The binder, a nanobody, covers a patch of strands and loops on a bacterial YdhG-like domain-containing protein, where aromatic and other hydrophobic side chains lie among charged ones.

Target sequence: MDQKVKNLLDDWQKSNPALYEIANSVRTKIGQLADMASEEVKYGGILFAAPEPFCGIFVYKQHVTVEFAHGAEMADPHGLLEGKGKGRRHLKLHTLEDVENKHLTDYLRLAQQAAE

Starting binder: QVQLQESGGGLVQPGSSLRLSCAASGFTFEDYDMHWVRQAPGKGPEWVSIILDDPDEPNYATSVKGRFSISRDNPSKTLYLQMNSLRPEDSAVYYCARAKGPPKSMHDIDIAKMYRGQGTQVTVSS

Structure prediction before any mutation:
């Protein structure tokens, strides 16, 4: 694990354990989906590439955001993607249950495919 | 032409506050994430903060979180950085910055290659 990634995870765990649990669940699912995805700290979040950049995890005051780098190119089968830009879309996760209820695994797979 | 003009720096004592401003022109300001980047002598550029085109979601480098506050005023096309509890290690030239390409992806942004102004010097010294 990169030292900057470890430091950021420790900071999240210390400052907001509940949102840390959500972020860590998302990170675990990314690792299960994407073989050897690389992790990099940027802009206060963790960005993932496998091998191309495809998503990021950000912890805010009251939610975790999963940002999809090529989100405008992704199918949105559940209608849950948010964002107005030309490239990125995101999901906001307020509870651990949102990981499943908002179909995160489906969107992670679509995000990886859109990056290829 | 993208233009960014930083101001508000100065020489202050530790524990002081400063408010930086950045006047933007030549692009649709409200459509872009905006950044503050700083560079101390002999060091590479360091990312400080981002405020998204959605102003409710700012983020900060760990070294400044809790002390600095980024904000924007889209009608006046102005970006701000409120810096409180300044420390000697905050001494740097501060740059207002925007990615060169359309606001597609944060993954492809190299902070050394962003549009930025001439910068404003902040010096925190006893």
């Amino acid at each position: 694990m990169d030292q900057k990634v470890k430091n950021l995870l420790d900071d999240w765990q210390k400052s907001n354990p509940a949102l840390y649990e959500i972020a860590n669940s998302v990170r675990t699912k990314i690792g299960q989906l994407a073989d050897m995805a690389s992790e990099e700290v940027k802009y206060g979040g963790i960005l993932f590439a496998a091998p191309e950049p495809f998503c990021g995890i950000f912890v805010y005051k009251q939610h975790v955001t999963v940002e999809f780098a090529h989100g405008a190119e992704m199918a949105d089968p559940h209608g849950l993607l948010e964002g107005k830009g030309k490239g990125r879309r995101h999901l906001k996760l307020h509870t651990l249950e949102d990981v499943e209820n908002k179909h995160l695994t489906d969107y992670l797979r679509l995000a990886q495919q859109a990056a290829e | 032409q993208v233009q960014l003009q930083e101001s508000g720096g100065g020489l202050v004592q530790p524990g002081s506050s400063l408010r930086l401003s950045c006047a933007a022109s030549g692009f649709t300001f409200e459509d872009y994430d905006m950044h503050w980047v700083r560079q101390a002598p002999g060091k590479g550029p360091e990312w400080v903060s981002i405020i998204l085109d959605d102003p409710d979601e700012p983020n900060y480098a760990t070294s400044v979180k809790g002390r600095f506050s980024i904000s924007r005023d889209n009608p006046s096309k102005t970006l701000y950085l409120q810096m409180n509890s300044l420390r000697p290690e905050d001494s740097a030239v501060y740059y207002c910055a925007r990615a060169k390409g359309p606001p597609k992806s944060m993954h492809d942004i190299d902070i050394a290659k962003m549009y930025r102004g001439q910068g404003t010097q902040v010096t925190v010294s006893s």

Numbering is sequential along each chain, with no antibody scheme. All structures and binding changes here come from a computational model, not from measurement. Each round makes one or more swaps in the baseline, the best binder so far.

## Round 1: E57K

Q: What's the verdict on E57K, in CDR2?

A: Strongly unfavourable, with much weaker predicted binding. E57 rests against target Y60 and forms a salt bridge with target K92. The lysine variant cannot be placed reliably, plausibly because two positive charges would now meet. E57 stays.

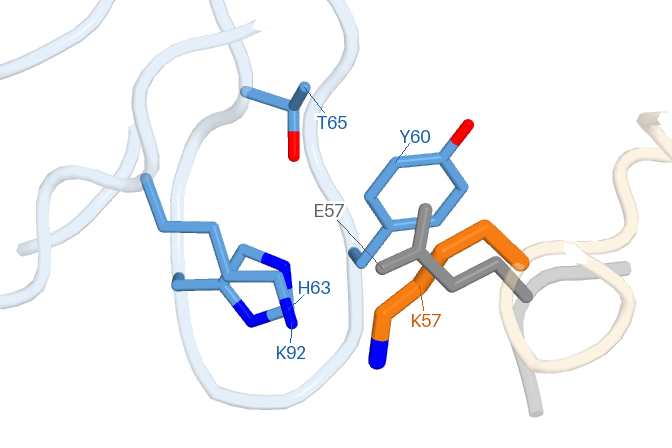
E57K, with the old side chain in gray, the new in orange, and target Y60, H63, T65 and K92 in blue. Each close-up shows one of several predicted models, with close polar atoms joined by dashes; the description keeps to bonds found in a majority of the models.

## Round 2: D33W and H107F

Q: Does pairing D33W in CDR1 with H107F in CDR3 do anything to binding?

A: Yes, it greatly strengthens predicted binding, and both swaps enter the baseline. W33 trades a salt bridge with target R88 for packing against it. F107 keeps histidine's contacts with target L47 and P53 and adds C55, E67 and A69, a mostly nonpolar patch that should suit a phenyl ring. The binder also shifts, and neither swap can take sole credit.

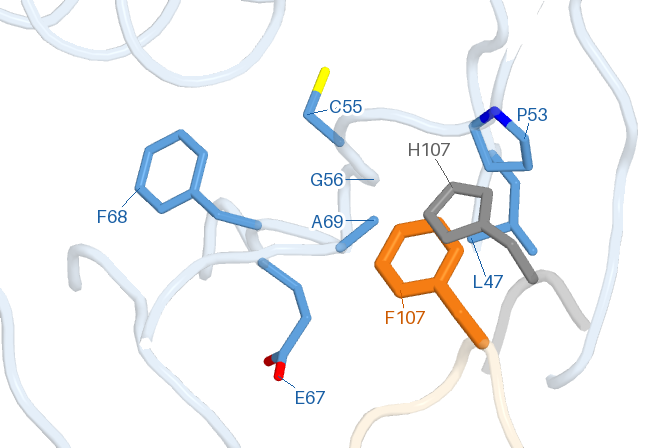
H107F among target L47, P53, C55, E67 and A69.

## Round 3: E57Y and F107L

Q: Is it true that E57Y with F107L would leave binding unaffected?

A: No, predicted binding drops sharply, so neither is kept. Y57 retains contact with target Y60 and H63, but offers K92 a hydrogen bond in place of a salt bridge. The smaller L107 no longer reaches target E67. Either the lost charge or the lost ring could be responsible.

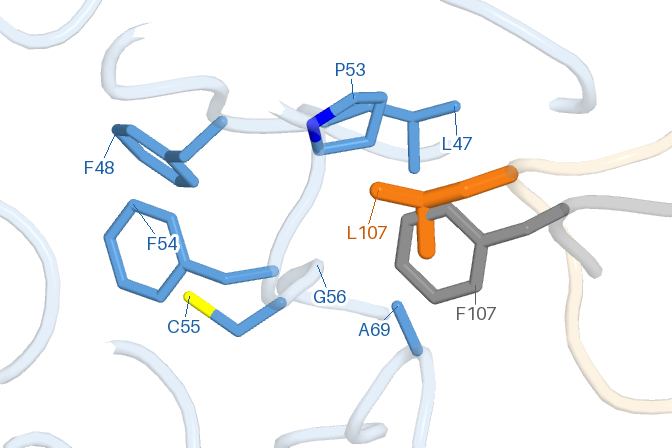
F107L among target L47, P53, C55 and A69.

## Round 4: K100Y

Q: Is binding diminished by K100Y, in CDR3?

A: Yes, the model finds it diminished, and K100 stays. Neither side chain holds a lasting contact with the target. Binder P58 loses touch with target K61, but the contacts offer no clear explanation.

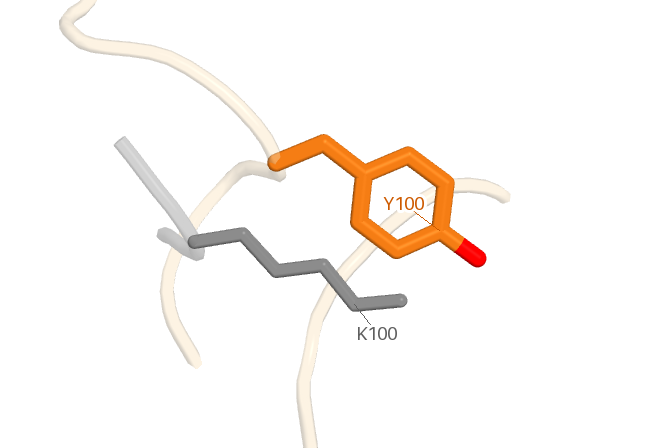
K100Y, with no target residue close enough to draw.

## Round 5: S105Y

Q: Does the CDR3 variant S105Y bind more tightly than the baseline?

A: No, computed binding is far weaker, and S105 stays. Serine only grazes target E67, and the tyrosine variant has no dependable docked arrangement. There may be too little room for a ring.

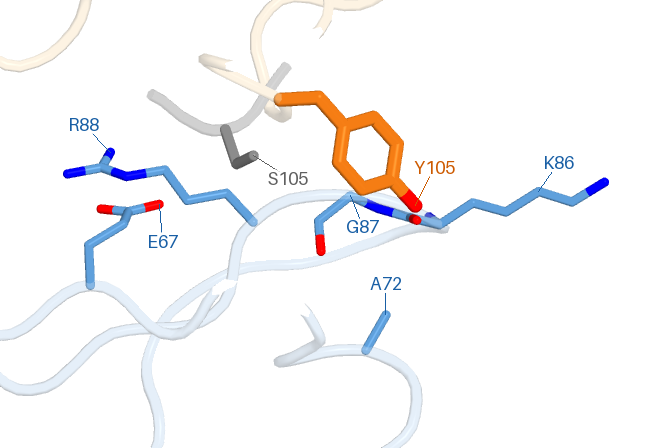
S105Y laid onto the earlier design's pose, near target E67, K86, G87 and R88.

## Round 6: P58A

Q: How does the CDR2 variant P58A bind compared with the baseline?

A: It is predicted to bind more tightly and becomes the baseline. Proline leans on target K61, whereas alanine just brushes target Y60. Elsewhere, binder M106 gains a backbone hydrogen bond to target E67. Removing proline's rigid ring may let the binder settle more comfortably.

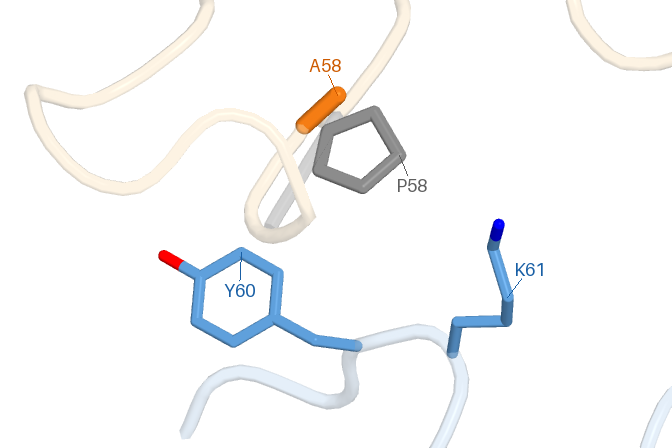
P58A beside target Y60 and K61.

## Round 7: D53Q

Q: What's the verdict on D53Q, in CDR2?

A: Neutral, with predicted binding about unchanged. Neither residue engages the target consistently, which may be why removing the charge matters little. The baseline keeps D53.

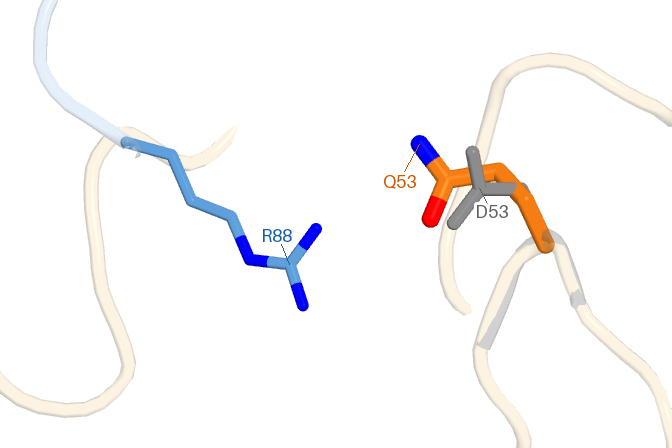
D53Q near target R88.

## Round 8: I109M

Q: Does I109M, in CDR3, do anything to binding at all?

A: Not really, it is neutral in the model, and I109 stays. Both hydrophobic residues lie against target Y43 and make a backbone hydrogen bond to it. Added packing elsewhere may offset the loss of binder M106's hydrogen bond to target E67.

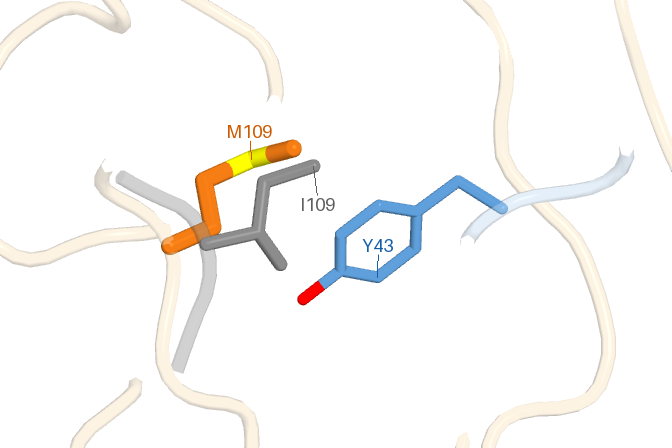
I109M beside target Y43.

## Round 9: L52Y and K104R

Q: Would L52Y in CDR2 with K104R in CDR3 leave binding unaffected?

A: No, predicted binding falls steeply, and both are dropped. Leucine skims target Y60 and R88, while tyrosine presses on both and hydrogen-bonds to Y60. R104 preserves lysine's backbone pairing with target R88. Binder E57's salt bridge moves from target K92 to R88. Crowding is possible, but the swaps' effects cannot be separated.

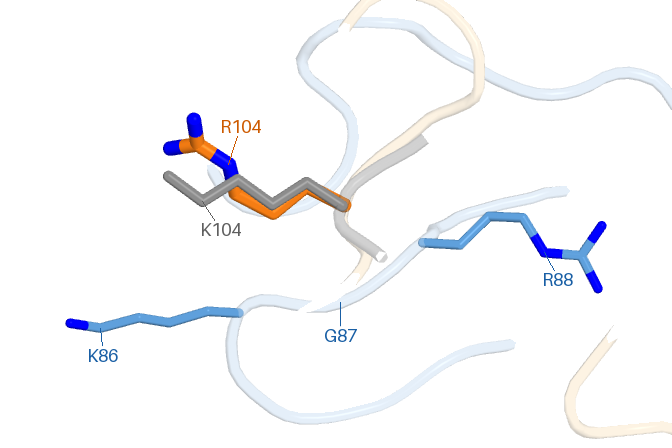
K104R beside target K86, G87 and R88.

## Round 10: N59A and I109Y

Q: Is binding diminished by N59A in CDR2 together with I109Y?

A: Yes, modelled binding is diminished, so neither is kept. Alanine lacks the amide that N59 uses to hydrogen-bond to the backbone of target G44. Y109 still meets target Y43, but without the backbone hydrogen bond. Binder K104 and M106 also lose backbone bonds, so lost polar contacts are a plausible cause.

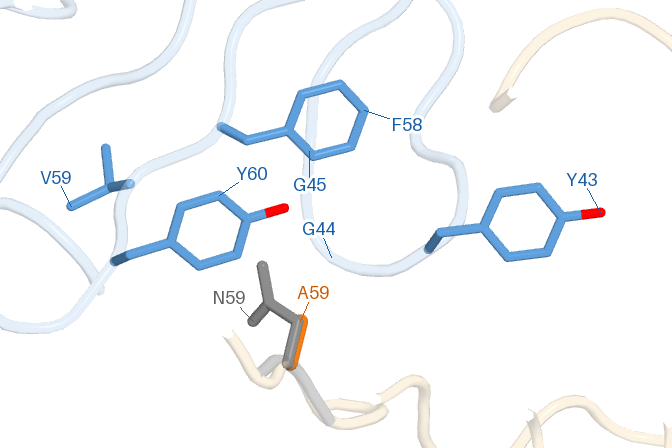
N59A near target Y43, G44 and Y60.

## Round 11: D110L

Q: Does the CDR3 variant D110L bind more tightly than the baseline?

A: No, predicted binding is essentially unchanged, and D110 stays. Neither residue has a stable partner on the target. Elsewhere, new packing on target Y43 and G44 may balance lost hydrogen bonds to E67 and R88.

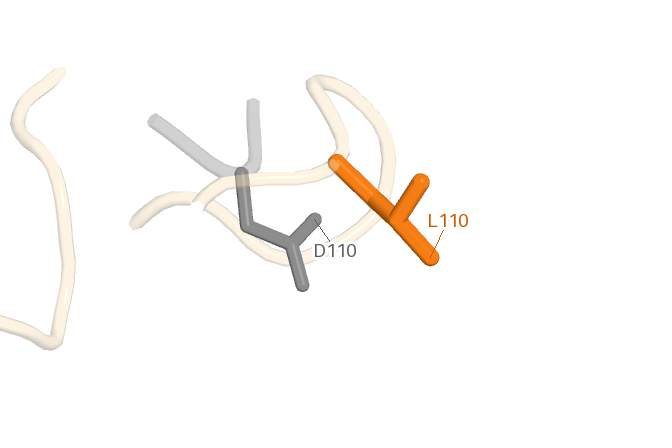
D110L, with no target residue near enough to show.

## Round 12: L52V

Q: How does the L52V variant bind compared with the baseline?

A: It is expected to bind more weakly, so L52 stays. The shorter valine still grazes target R88 but gives up leucine's light touch on Y60. Binder E57 again switches from target K92 to R88. Leucine may simply fit this space better, though such faint contacts leave the cause uncertain.

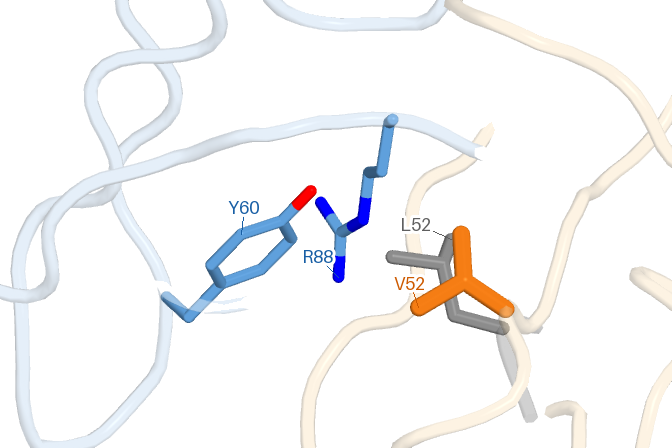
L52V near target Y60 and R88.

## Round 13: I111L

Q: What's the verdict on I111L, in CDR3?

A: Neutral, with computed binding about the same. Both isomers only brush target Y43, and binder I109 loses its backbone hydrogen bond to that residue at no evident cost. I111 stays.

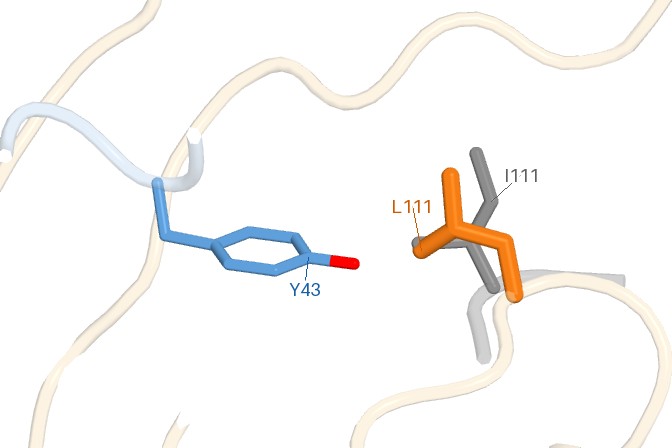
I111L near target Y43.

## Round 14: M106L

Q: Does M106L, in CDR3, do anything to binding?

A: Yes, it weakens predicted binding and is set aside. Leucine keeps methionine's packing on target F58 and E67 and adds Y43, but the backbone hydrogen bond to E67 disappears. Its branched shape may hold the loop less favourably for that bond.

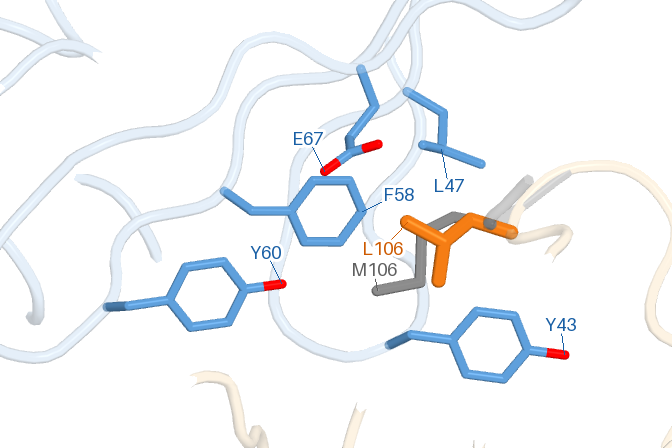
M106L among target Y43, F58 and E67.

## Round 15: M106H

Q: Is it true that M106H would leave binding unaffected?

A: No, predicted binding rises, and H106 joins the baseline. Like leucine, histidine contacts target Y43, F58 and E67, but it keeps the backbone hydrogen bond to E67 and adds one from its polar ring. That pairing probably explains the difference. Binder E57 also moves from target K92 to R88, so this switch alone is unlikely to explain rounds 9 and 12.

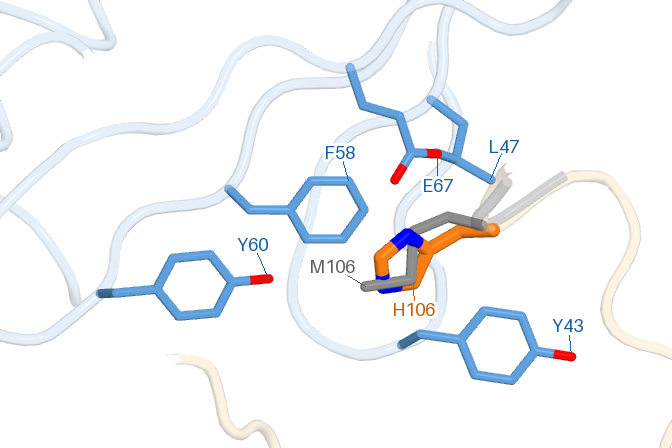
M106H among target Y43, F58 and E67.

## Round 16: W33N

Q: Is binding diminished by W33N, in CDR1?

A: Yes, predicted binding is greatly diminished, and W33 stays. Tryptophan lies against target R88, while asparagine makes no lasting contact. Binder E57 also leaves target T65 and R88 for K92. The broad ring likely gives arginine's flat, charged end a surface that a small amide cannot supply.

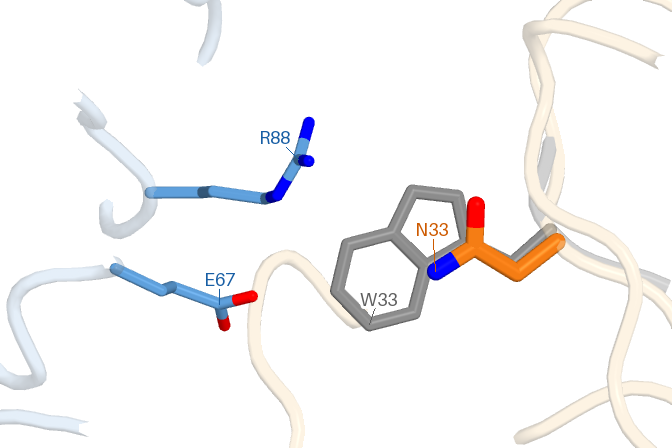
W33N near target E67 and R88.

## Round 17: D31G

Q: Does the CDR1 variant D31G bind more tightly than the baseline?

A: No, modelled binding is essentially unchanged. Neither aspartate nor glycine keeps hold of the target, so this side chain appears dispensable. D31 stays.

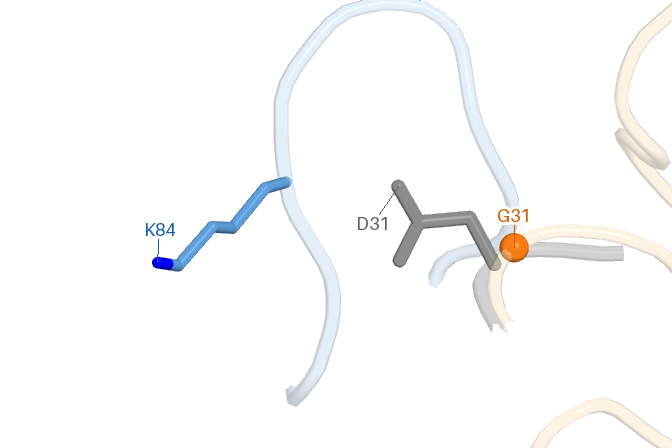
D31G near target K84.

## What the predictions favour

The best design, from round 15, carries D33W, P58A, M106H and H107F and is predicted to bind far better than the starting binder.

Final binder: QVQLQESGGGLVQPGSSLRLSCAASGFTFEDYWMHWVRQAPGKGPEWVSIILDDPDEANYATSVKGRFSISRDNPSKTLYLQMNSLRPEDSAVYYCARAKGPPKSHFDIDIAKMYRGQGTQVTVSS

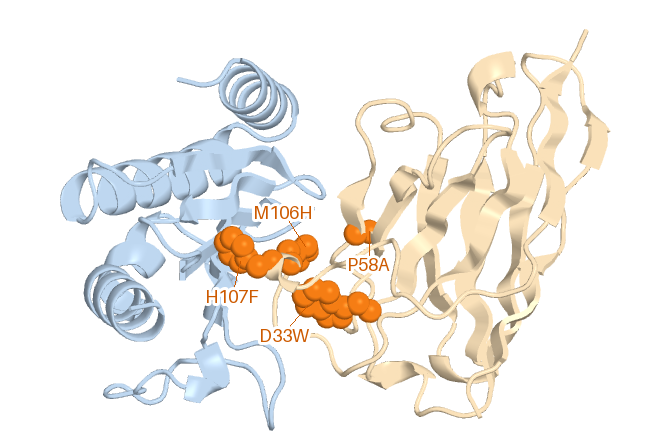
The final complex, with the target in pale blue, the binder in pale orange and the changed side chains as orange spheres.

In CDR3, the predictions favour phenylalanine at 107 against target L47, P53, C55 and A69, although it is only tested alongside other swaps. At 106 they favour histidine, which both packs against target Y43 and F58 and hydrogen-bonds to E67. In CDR1, position 33 does best with a large aromatic ring against target R88.

In CDR2, the model prefers an acid at 57, facing the target's basic R88 and K92. In the final design, binder E57 pairs with target R88 and hydrogen-bonds to H63 and T65, while binder D54 pairs with target K92. Alanine is preferred to proline at 58. Binder W47, N59 and I109 cover target Y43, with N59's amide bonding to its backbone.

The predictions argue against a positive charge at binder position 57, a bulky ring at 105, a small polar residue at 33, leucine at 106, valine at 52 and tyrosine at 100. The swaps tried at 31, 53, 110 and 111, where the binder has little contact with the target, bring no predicted gain.